Client: The target is an expressed protein from Chlorella, possibly just one domain of it.

Target sequence: MGFEIDENVLLKVSGVGAIAYCAFAAAAPREFHNTFMTSTAPLSAAAWRYHGTVGMMETKKDMLKVAGVGWLACAAQNAYNGYSKASLQANPTQPKEIATANAIGQAVLGSLCLMKGFDCC

Starting minibinder: ELEDALFDLMRAAMRALQRVLLEQAGGNPAAQQEINAQLQALQDFFEVQIFIFYYFFFDDDDDDLRRRFRRRFRRRRR

Co-folded model of the target and the binder:
């Protein structure tokens, strides 16, 4: 028995999530930064930007692939920020539990988007 | 329009984060450069996700959305 999620639901959740994070950053930038941007390690943006800007977004499957890569990149960055020794030393007041919960959610959302984008059901 | 408001929100978020990050960098040029790279990657992520959201809510004409996406990102390509 396969578990199957609707493409439109995944795209809607992805978009609402991104808007919520944008609203959080705009309304409380210091707390957003303290939670998510505490390390000097950059996101690996070059391949991600190329993928998203080359017109890979012709279909809903393409949109799911781009969204999945993006959320997984966010999850990796947040995991690094929450658990690297350099990040913990730079920002010992980070609310690690919140950052970890968001990283898990981002990883789950990204994995589901990728699985659906590649028809892995 | 809603599309313009969403991108204005994203730009406001990026400006707010940049100000906070400049405070944290304390004038260190290497830290500022790394922070700006992170902000650019984050901005690119949000721009793509906002277009996906807009497509999901206003998907009456795929060609129109595709045209808007290409126009929006043409000058920022690479």
């Amino acid at each position: 028995m396969g578990f199957e999620i609707d493409e439109n639901v995944l795209l809607k959740v992805s978009g609402v999530g991104a808007i919520a994070y944008c609203a959080f950053a705009a309304a409380a930038p210091r707390e957003f930064h303290n939670t998510f941007m505490t390390s000097t390690a950059p996101l690996s943006a070059a391949a991600w930007r190329y993928h998203g800007t080359v017109g890979m977004m012709e279909t809903k499957k393409d949109m799911l692939k781009v969204a999945g890569v993006g959320w997984l990149a966010c999850a990796a960055q947040n995991a690094y920020n929450g658990y690297s020794k350099a990040s913990l030393q730079a920002n010992p007041t980070q609310p690690k539990e919140i950052a970890t919960a968001n990283a898990i959610g981002q990883a789950v959302l990204g994995s589901l988007c990728l699985m659906k984008g590649f028809d892995c059901c | 329009e809603l599309e313009d408001a969403l991108f204005d929100l994203m730009r406001a978020a990026m400006r707010a984060l940049q100000r906070v990050l400049l405070e944290q960098a304390g004038g260190n040029p290497a830290a500022q450069q790394e922070i700006n790279a992170q902000l650019q990657a984050l901005q690119d992520f949000f721009e793509v996700q906002i277009f996906i959201f807009y497509y999901f809510f206003f998907d009456d004409d795929d060609d129109d959305l595709r045209r808007r996406f290409r126009r929006r990102f043409r000058r920022r390509r690479r």

Consultant: Every structure and effect on binding here comes from a prediction, so each is a plausible estimate rather than a measurement.

Client: The first step is L6V+L21I in the binder. What happens?

Consultant: Both leucines sit in helix 1, L6 against target I19 and L21 against target H33 and M37. The pair is expected to leave affinity about the same, so the starting design remains the reference. V6 still reaches its partner, while I21 only grazes its two.

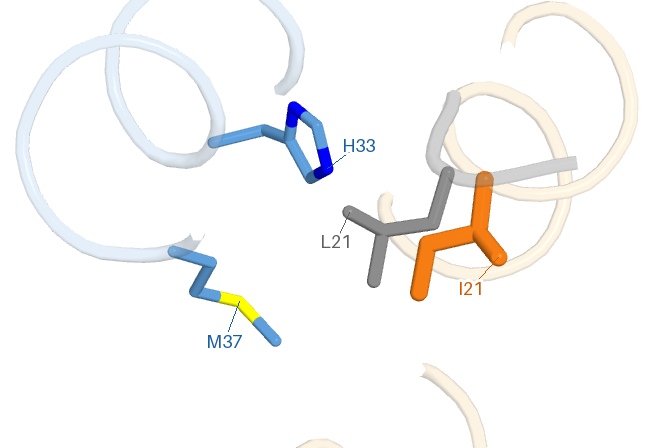
L21I beside target H33 and M37, with the old side chain gray, the new one orange and target residues blue. Dashes in these pictures mark polar contacts in a single prediction; only those that persist from model to model count as bonds in the text.

Client: What about V48A+F56M?

Consultant: In helix 2, V48 touches target M57, and F56 lies against target N8, L11 and K12. This step is computed to be favorable and becomes the reference. A48 has no steady contact, M56 keeps the ring's partners, and binder F46 gains target W71. Flexible methionine may settle in more easily, but either substitution could be responsible.

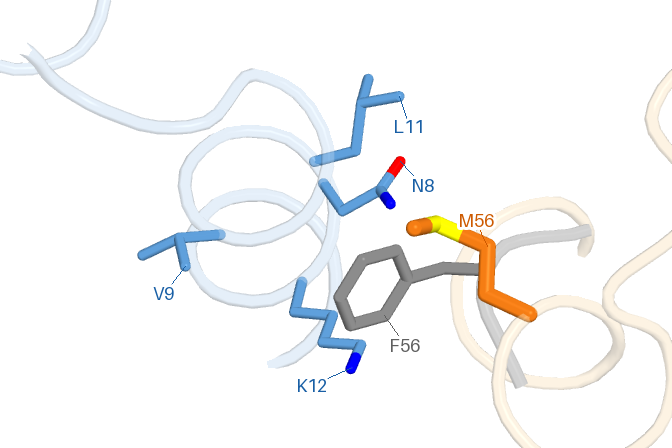
F56M with target N8, L11 and K12.

Client: And F45Y+D62A?

Consultant: F45 rests on target A67, G70 and W71, while D62, in helix 3, forms a salt bridge with target K60. The change is expected to reduce affinity and is dropped. Y45 shifts to target W48 and H51, and the salt bridge disappears. The hydroxyl may suit the original nonpolar site poorly, though the lost charge pair could matter too.

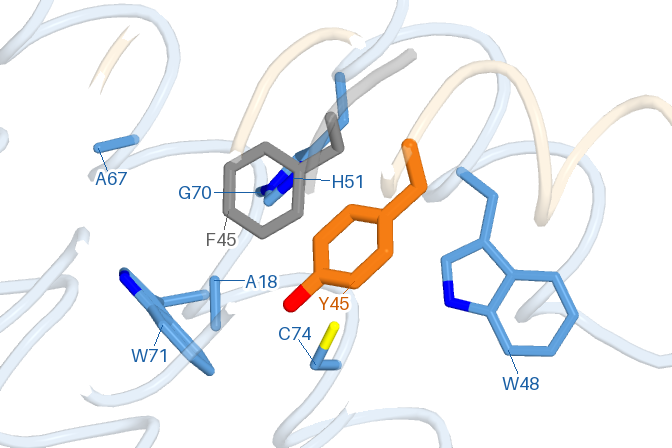
F45Y with target W48, H51, A67, G70 and W71.

Client: How does A13L+L65Y fare?

Consultant: A13, in helix 1, fits against target C22, A25 and A26, and L65, in helix 3, touches target M63. Together the substitutions are computed to be strongly unfavorable, so the reference stands. No reliable binding arrangement emerges. Both side chains grow, and I suspect leucine overfills a gap suited to alanine.

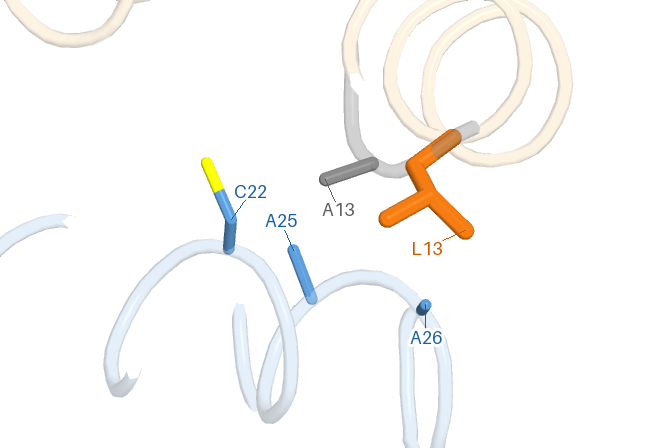
A13L with target C22, A25 and A26.

Client: Next is V20L+E23D+F45D.

Consultant: V20 contacts target P29, R30 and H33, E23 pairs with target R30, and F45 covers target A67, G70 and W71. A large reduction in affinity is expected, and we keep none of them. The binder cannot be placed with confidence. Putting a charge on the nonpolar patch under binder position 45 is probably costly, although the other substitutions may contribute.

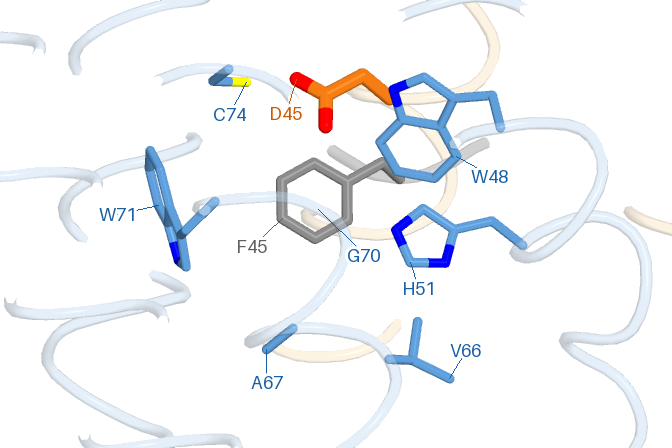
F45D with target A67, G70, W71 and C74.

Client: What comes of M10V+A16G+E47D+F73H?

Consultant: M10 touches target C22 and A16 touches target P29, while E47 and F73 have no steady partners. The combination is expected to enhance affinity, making it the new reference. V10 keeps its contact, G16 hardly reaches the proline, and D47 and H73 remain unengaged. Binder A48 and F51 pick up target M57, but other contacts vanish, so the gain has no clear explanation.

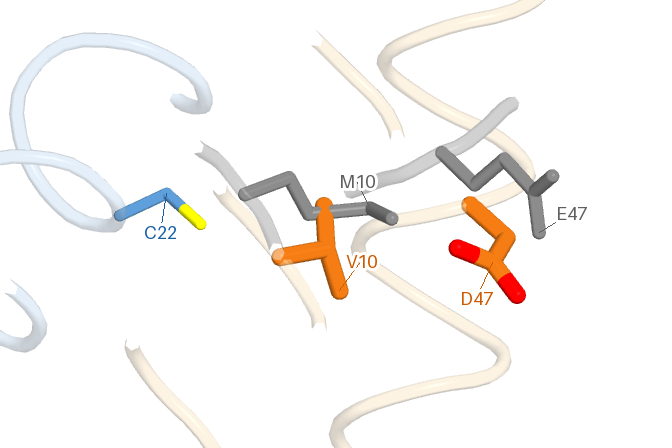
M10V and E47D, with target C22.

Client: Suppose we make L9F+V20A+Q38E+Q49N.

Consultant: L9 lies on target C22 and A23, and V20 on target P29, R30 and H33. In helix 2, Q38 skims the region around target T40, while Q49 hydrogen-bonds to target S14 and touches target A18. The set is computed to be very unfavorable and is discarded. F9 adds target A26, E38 meets target M37 and W48, and N49 keeps its bond and adds one to target H51. A20, however, loses all steady contact, which may outweigh those additions.

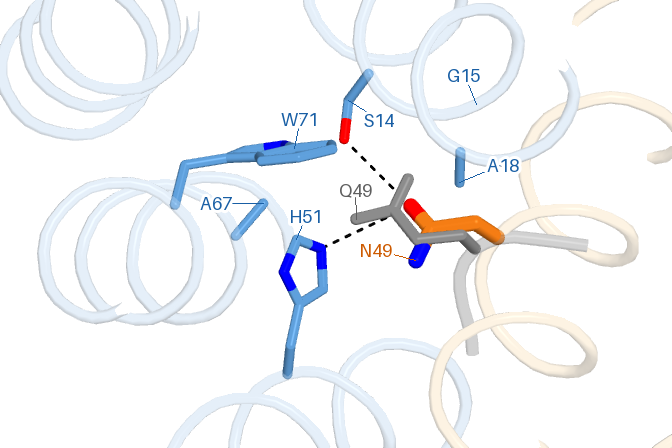
Q49N with target S14, A18 and H51.

Client: And L17I+Q49I?

Consultant: L17, in helix 1, nestles among target A25, P29, F32 and M37, and Q49 bonds to target S14. Affinity is expected to fall, so the reference holds. I17 loses the proline, and I49 touches target S14, A18 and A67 with no hydrogen bond. Leucine's shape, glutamine's polar tip or both may be missed.

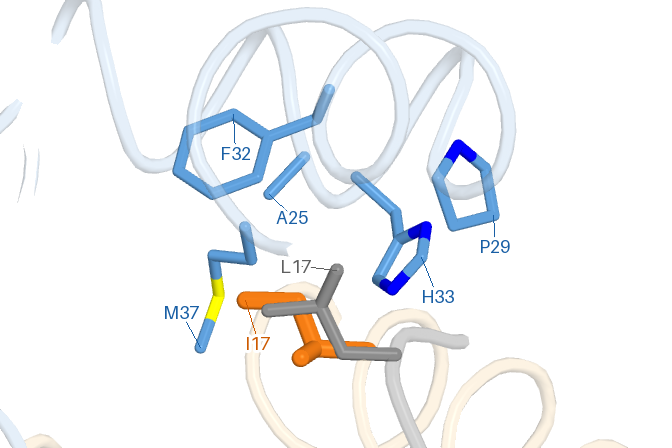
L17I with target A25, P29, F32 and M37.

Client: What does A13D+Q38V do?

Consultant: A13 sits against target A25 and A26, and Q38 only brushes target T40, P42, A45 and W48. This pair is computed to be highly unfavorable and is left behind. V38 touches target T40 and W48. D13 bonds to the backbone of target A26, but binder L9, V10 and L17 each lose a contact. As with leucine, a larger residue at 13 may disturb the close fit of helix 1.

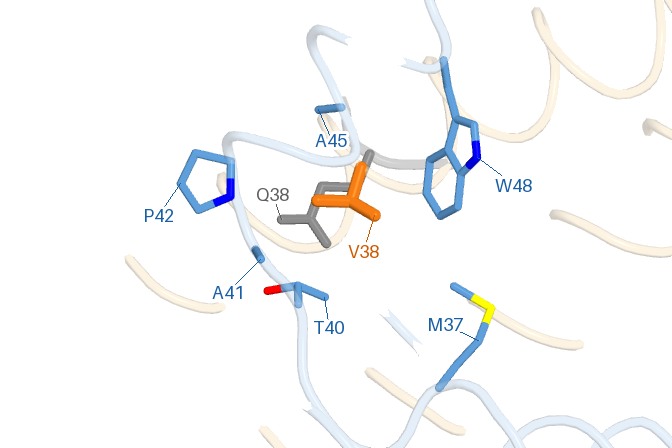
Q38V with target T40, P42, A45 and W48.

Client: How about L42I+R66Y?

Consultant: L42 touches target W48. R66, in helix 3, contacts target V54 and E58 and hydrogen-bonds to the backbone of target M57 and E58. The step is expected to reduce affinity, leaving the reference unchanged. I42 keeps its partner and adds target M37, whereas Y66 hardly meets the target. Arginine's long reach and multiple donors probably suit this loop better.

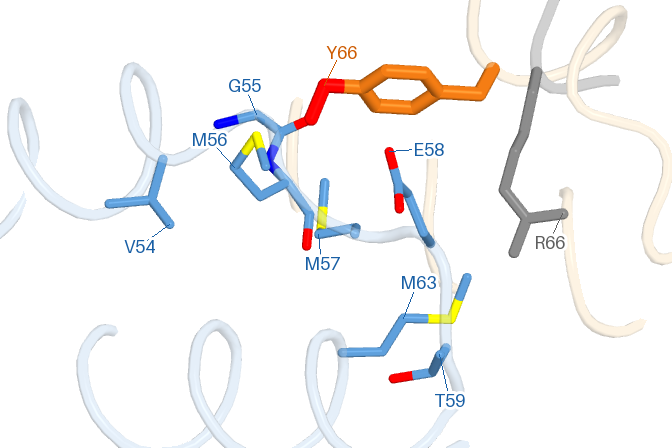
R66Y with target V54, G55, M56, M57 and E58.

Client: Then L39F+F46M?

Consultant: In helix 2, L39 grazes target M37, and F46 lies across target A18, Y21 and C22. The result is computed to be strongly unfavorable, and neither is kept. With no dependable model of the complex, I can only infer that the flat ring at 46 is missed or that a new ring at 39 crowds the interface.

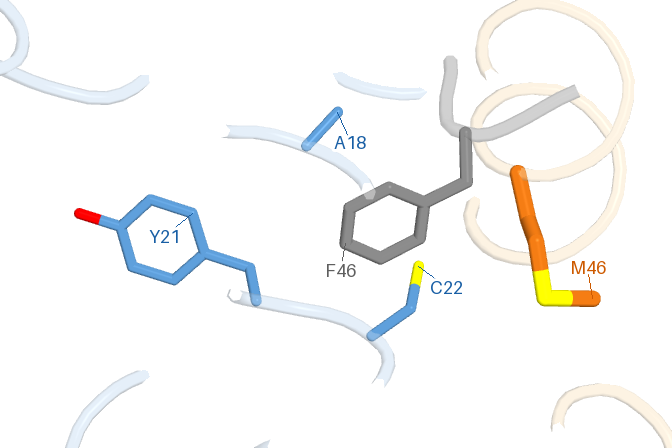
F46M with target A18, Y21 and C22.

Client: What follows from Q40D+A48V+D64E?

Consultant: Q40 and D64 have no steady partners, and A48 touches target M57. Essentially no change in affinity is expected, so we stay with the reference. D40 and E64 remain free, and V48 adds target Y50 while a few contacts elsewhere drop away. Binder position 48 seems to accept either small side chain.

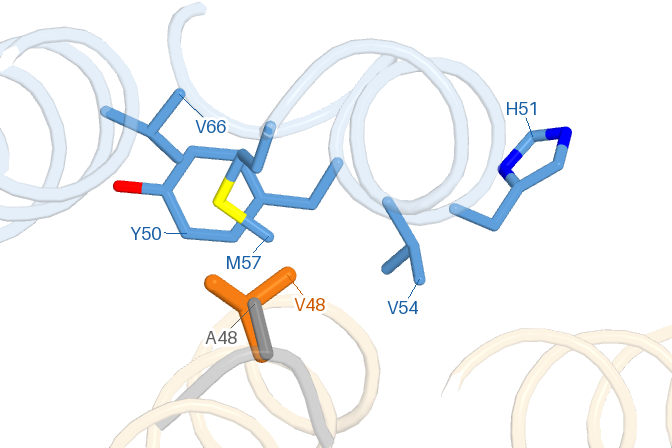
A48V with target Y50 and M57.

Client: And L21E+F69D?

Consultant: L21 leans on target H33, and F69, in helix 3, covers target V54 and M57. These substitutions are computed to be unfavorable and are set aside. E21 gains a hydrogen bond to the histidine, but D69 has no steady contact. Uncovering that hydrophobic patch may cost more than the bond returns.

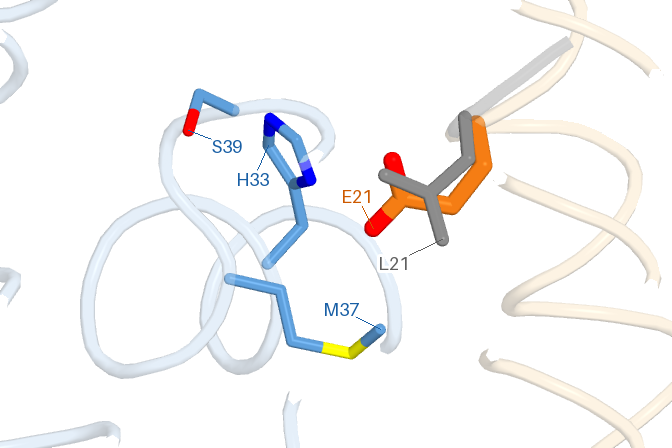
L21E with target H33 and M37.

Client: Where does L17F+F53H lead?

Consultant: L17 contacts target A25, P29, F32 and M37, while F53, in helix 2, rests on target G15, V16 and I19. Affinity is expected to drop sharply, so the reference stays. The prediction gives no trustworthy placement. Phenylalanine may fit the leucine's site badly, and histidine may be too polar for the other patch.

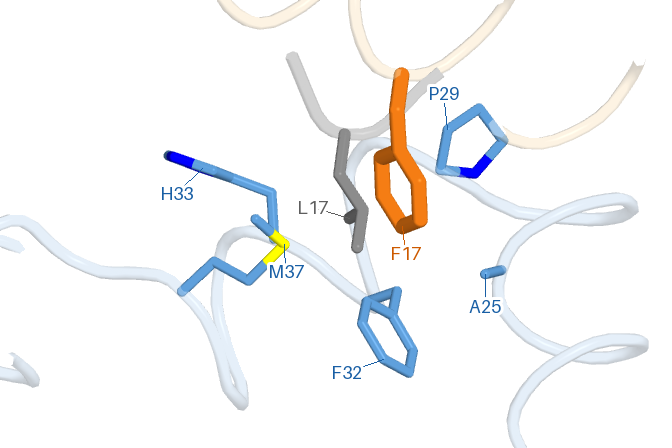
L17F with target A25, P29, F32 and M37.

Client: What about A41V+R77H?

Consultant: A41 touches target A45 and W48, and R77, near the end of helix 3, has no steady partner. The pair is computed to be favorable and gives a new reference. Neither new residue makes a steady contact, though binder Q38 now settles on target T40. The contacts do little to explain this result.

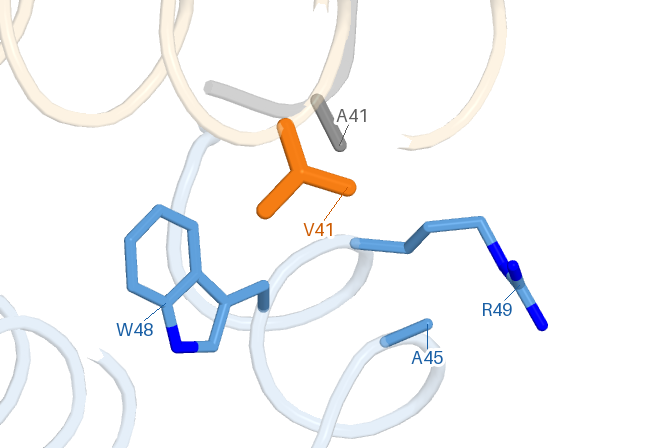
A41V with target A45 and W48.

Client: And Q49D+F51M?

Consultant: Q49 hydrogen-bonds to target S14 and the backbone of target G15, and touches target A18. F51 lies on target M57 and M63. The step is expected to reduce affinity greatly and is not carried forward. D49 keeps only the alanine contact, and M51 just skims target M57. Aspartate is shorter and lacks glutamine's donor group, which may explain the lost bonds, but the missing ring could matter as much.

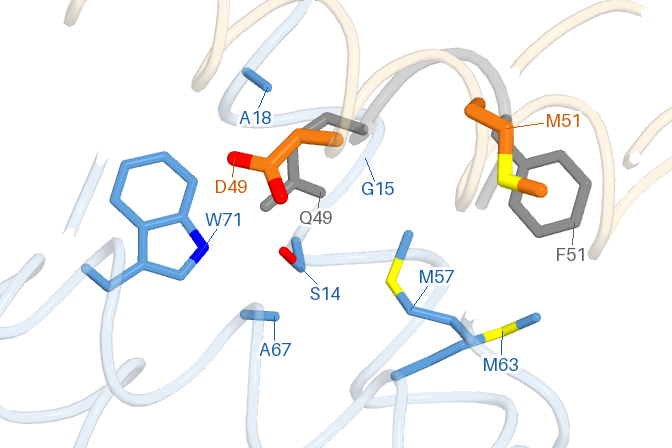
Q49D and F51M with target S14, G15, A18, M57 and M63.

Client: How does Q24E+Q38E+Q40D turn out?

Consultant: Q24, in helix 1, touches target H33, Q38 bonds to the backbone of target T40, and Q40 has no steady partner. Enhanced affinity is expected, and this becomes the reference. E24 hydrogen-bonds to target H33, E38 keeps the backbone bond and touches target L43, and both D40 and the existing binder D44 bond to target H51. Carboxylates accepting bonds from histidines plausibly help. Still, Q38E and Q40D appeared earlier in steps with no gain, so context may matter.

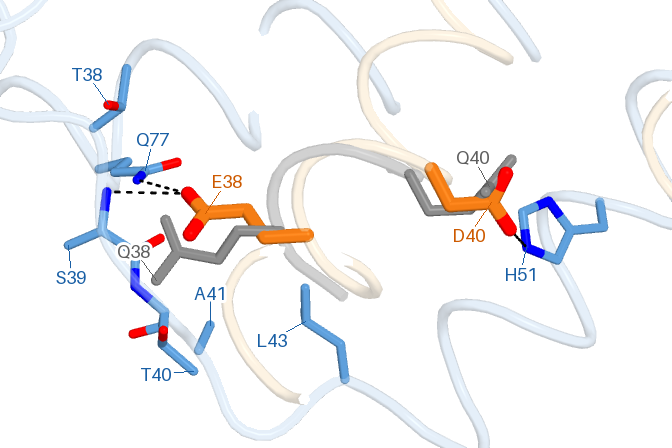
Q38E and Q40D with target T40, L43 and H51.

Client: Which design comes out best overall?

Consultant: That one. It is computed to be far more favorable than the start, with a confidently predicted interface, and carries M10V+A16G+Q24E+Q38E+Q40D+A41V+E47D+V48A+F56M+F73H+R77H.

Final sequence: ELEDALFDLVRAAMRGLQRVLLEEAGGNPAAQQEINAELDVLQDFFDAQIFIFYYMFFDDDDDDLRRRFRRRHRRRHR

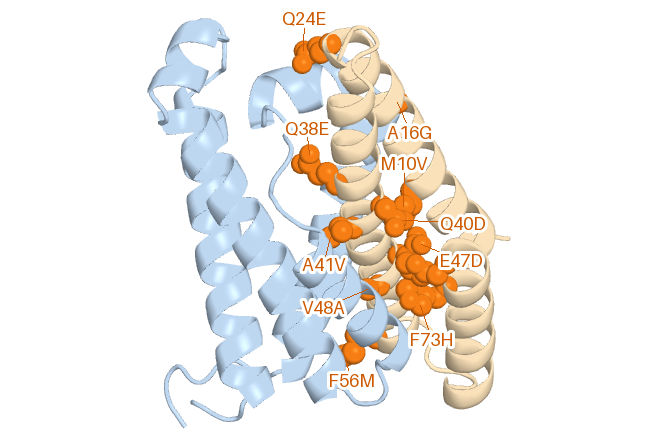
The whole final complex, with the target pale blue, the binder pale orange and side chains that differ from the start as orange spheres.

Client: So what does this target want from a binder?

Consultant: The predictions favor a closely fitted hydrophobic core with polar contacts around it, though every step combines substitutions, so single preferences are inferences.

In helix 1, they favor a small A13 against target C22, A25 and A26, with L17 and V20 around target P29. In helix 2, they favor phenylalanines: F45 on target G70 and W71, F46 on target A18, Y21 and C22, F51 on target M57 and M63, and F53 on target V16 and I19. Among these rings, Q49 supplies an amide that bonds to target S14 and G15. Binder position 48 takes alanine or valine, and methionine serves at 56.

In helix 3, F69 covers target V54 and M57, R66 and R70 engage the loop around target E58, and H73 and H77 end up against target H51. Acidic side chains suit particular polar partners: binder E23 with target R30, E24 with target H33, and D40 and D44 with target H51.

The predictions argue against enlarging binder position 13, reshaping 17 or 20, replacing Q49 or R66, and trading the interface phenylalanines for polar or slimmer residues. An extra hydrogen bond is not expected to rescue a design that gives up its hydrophobic fit.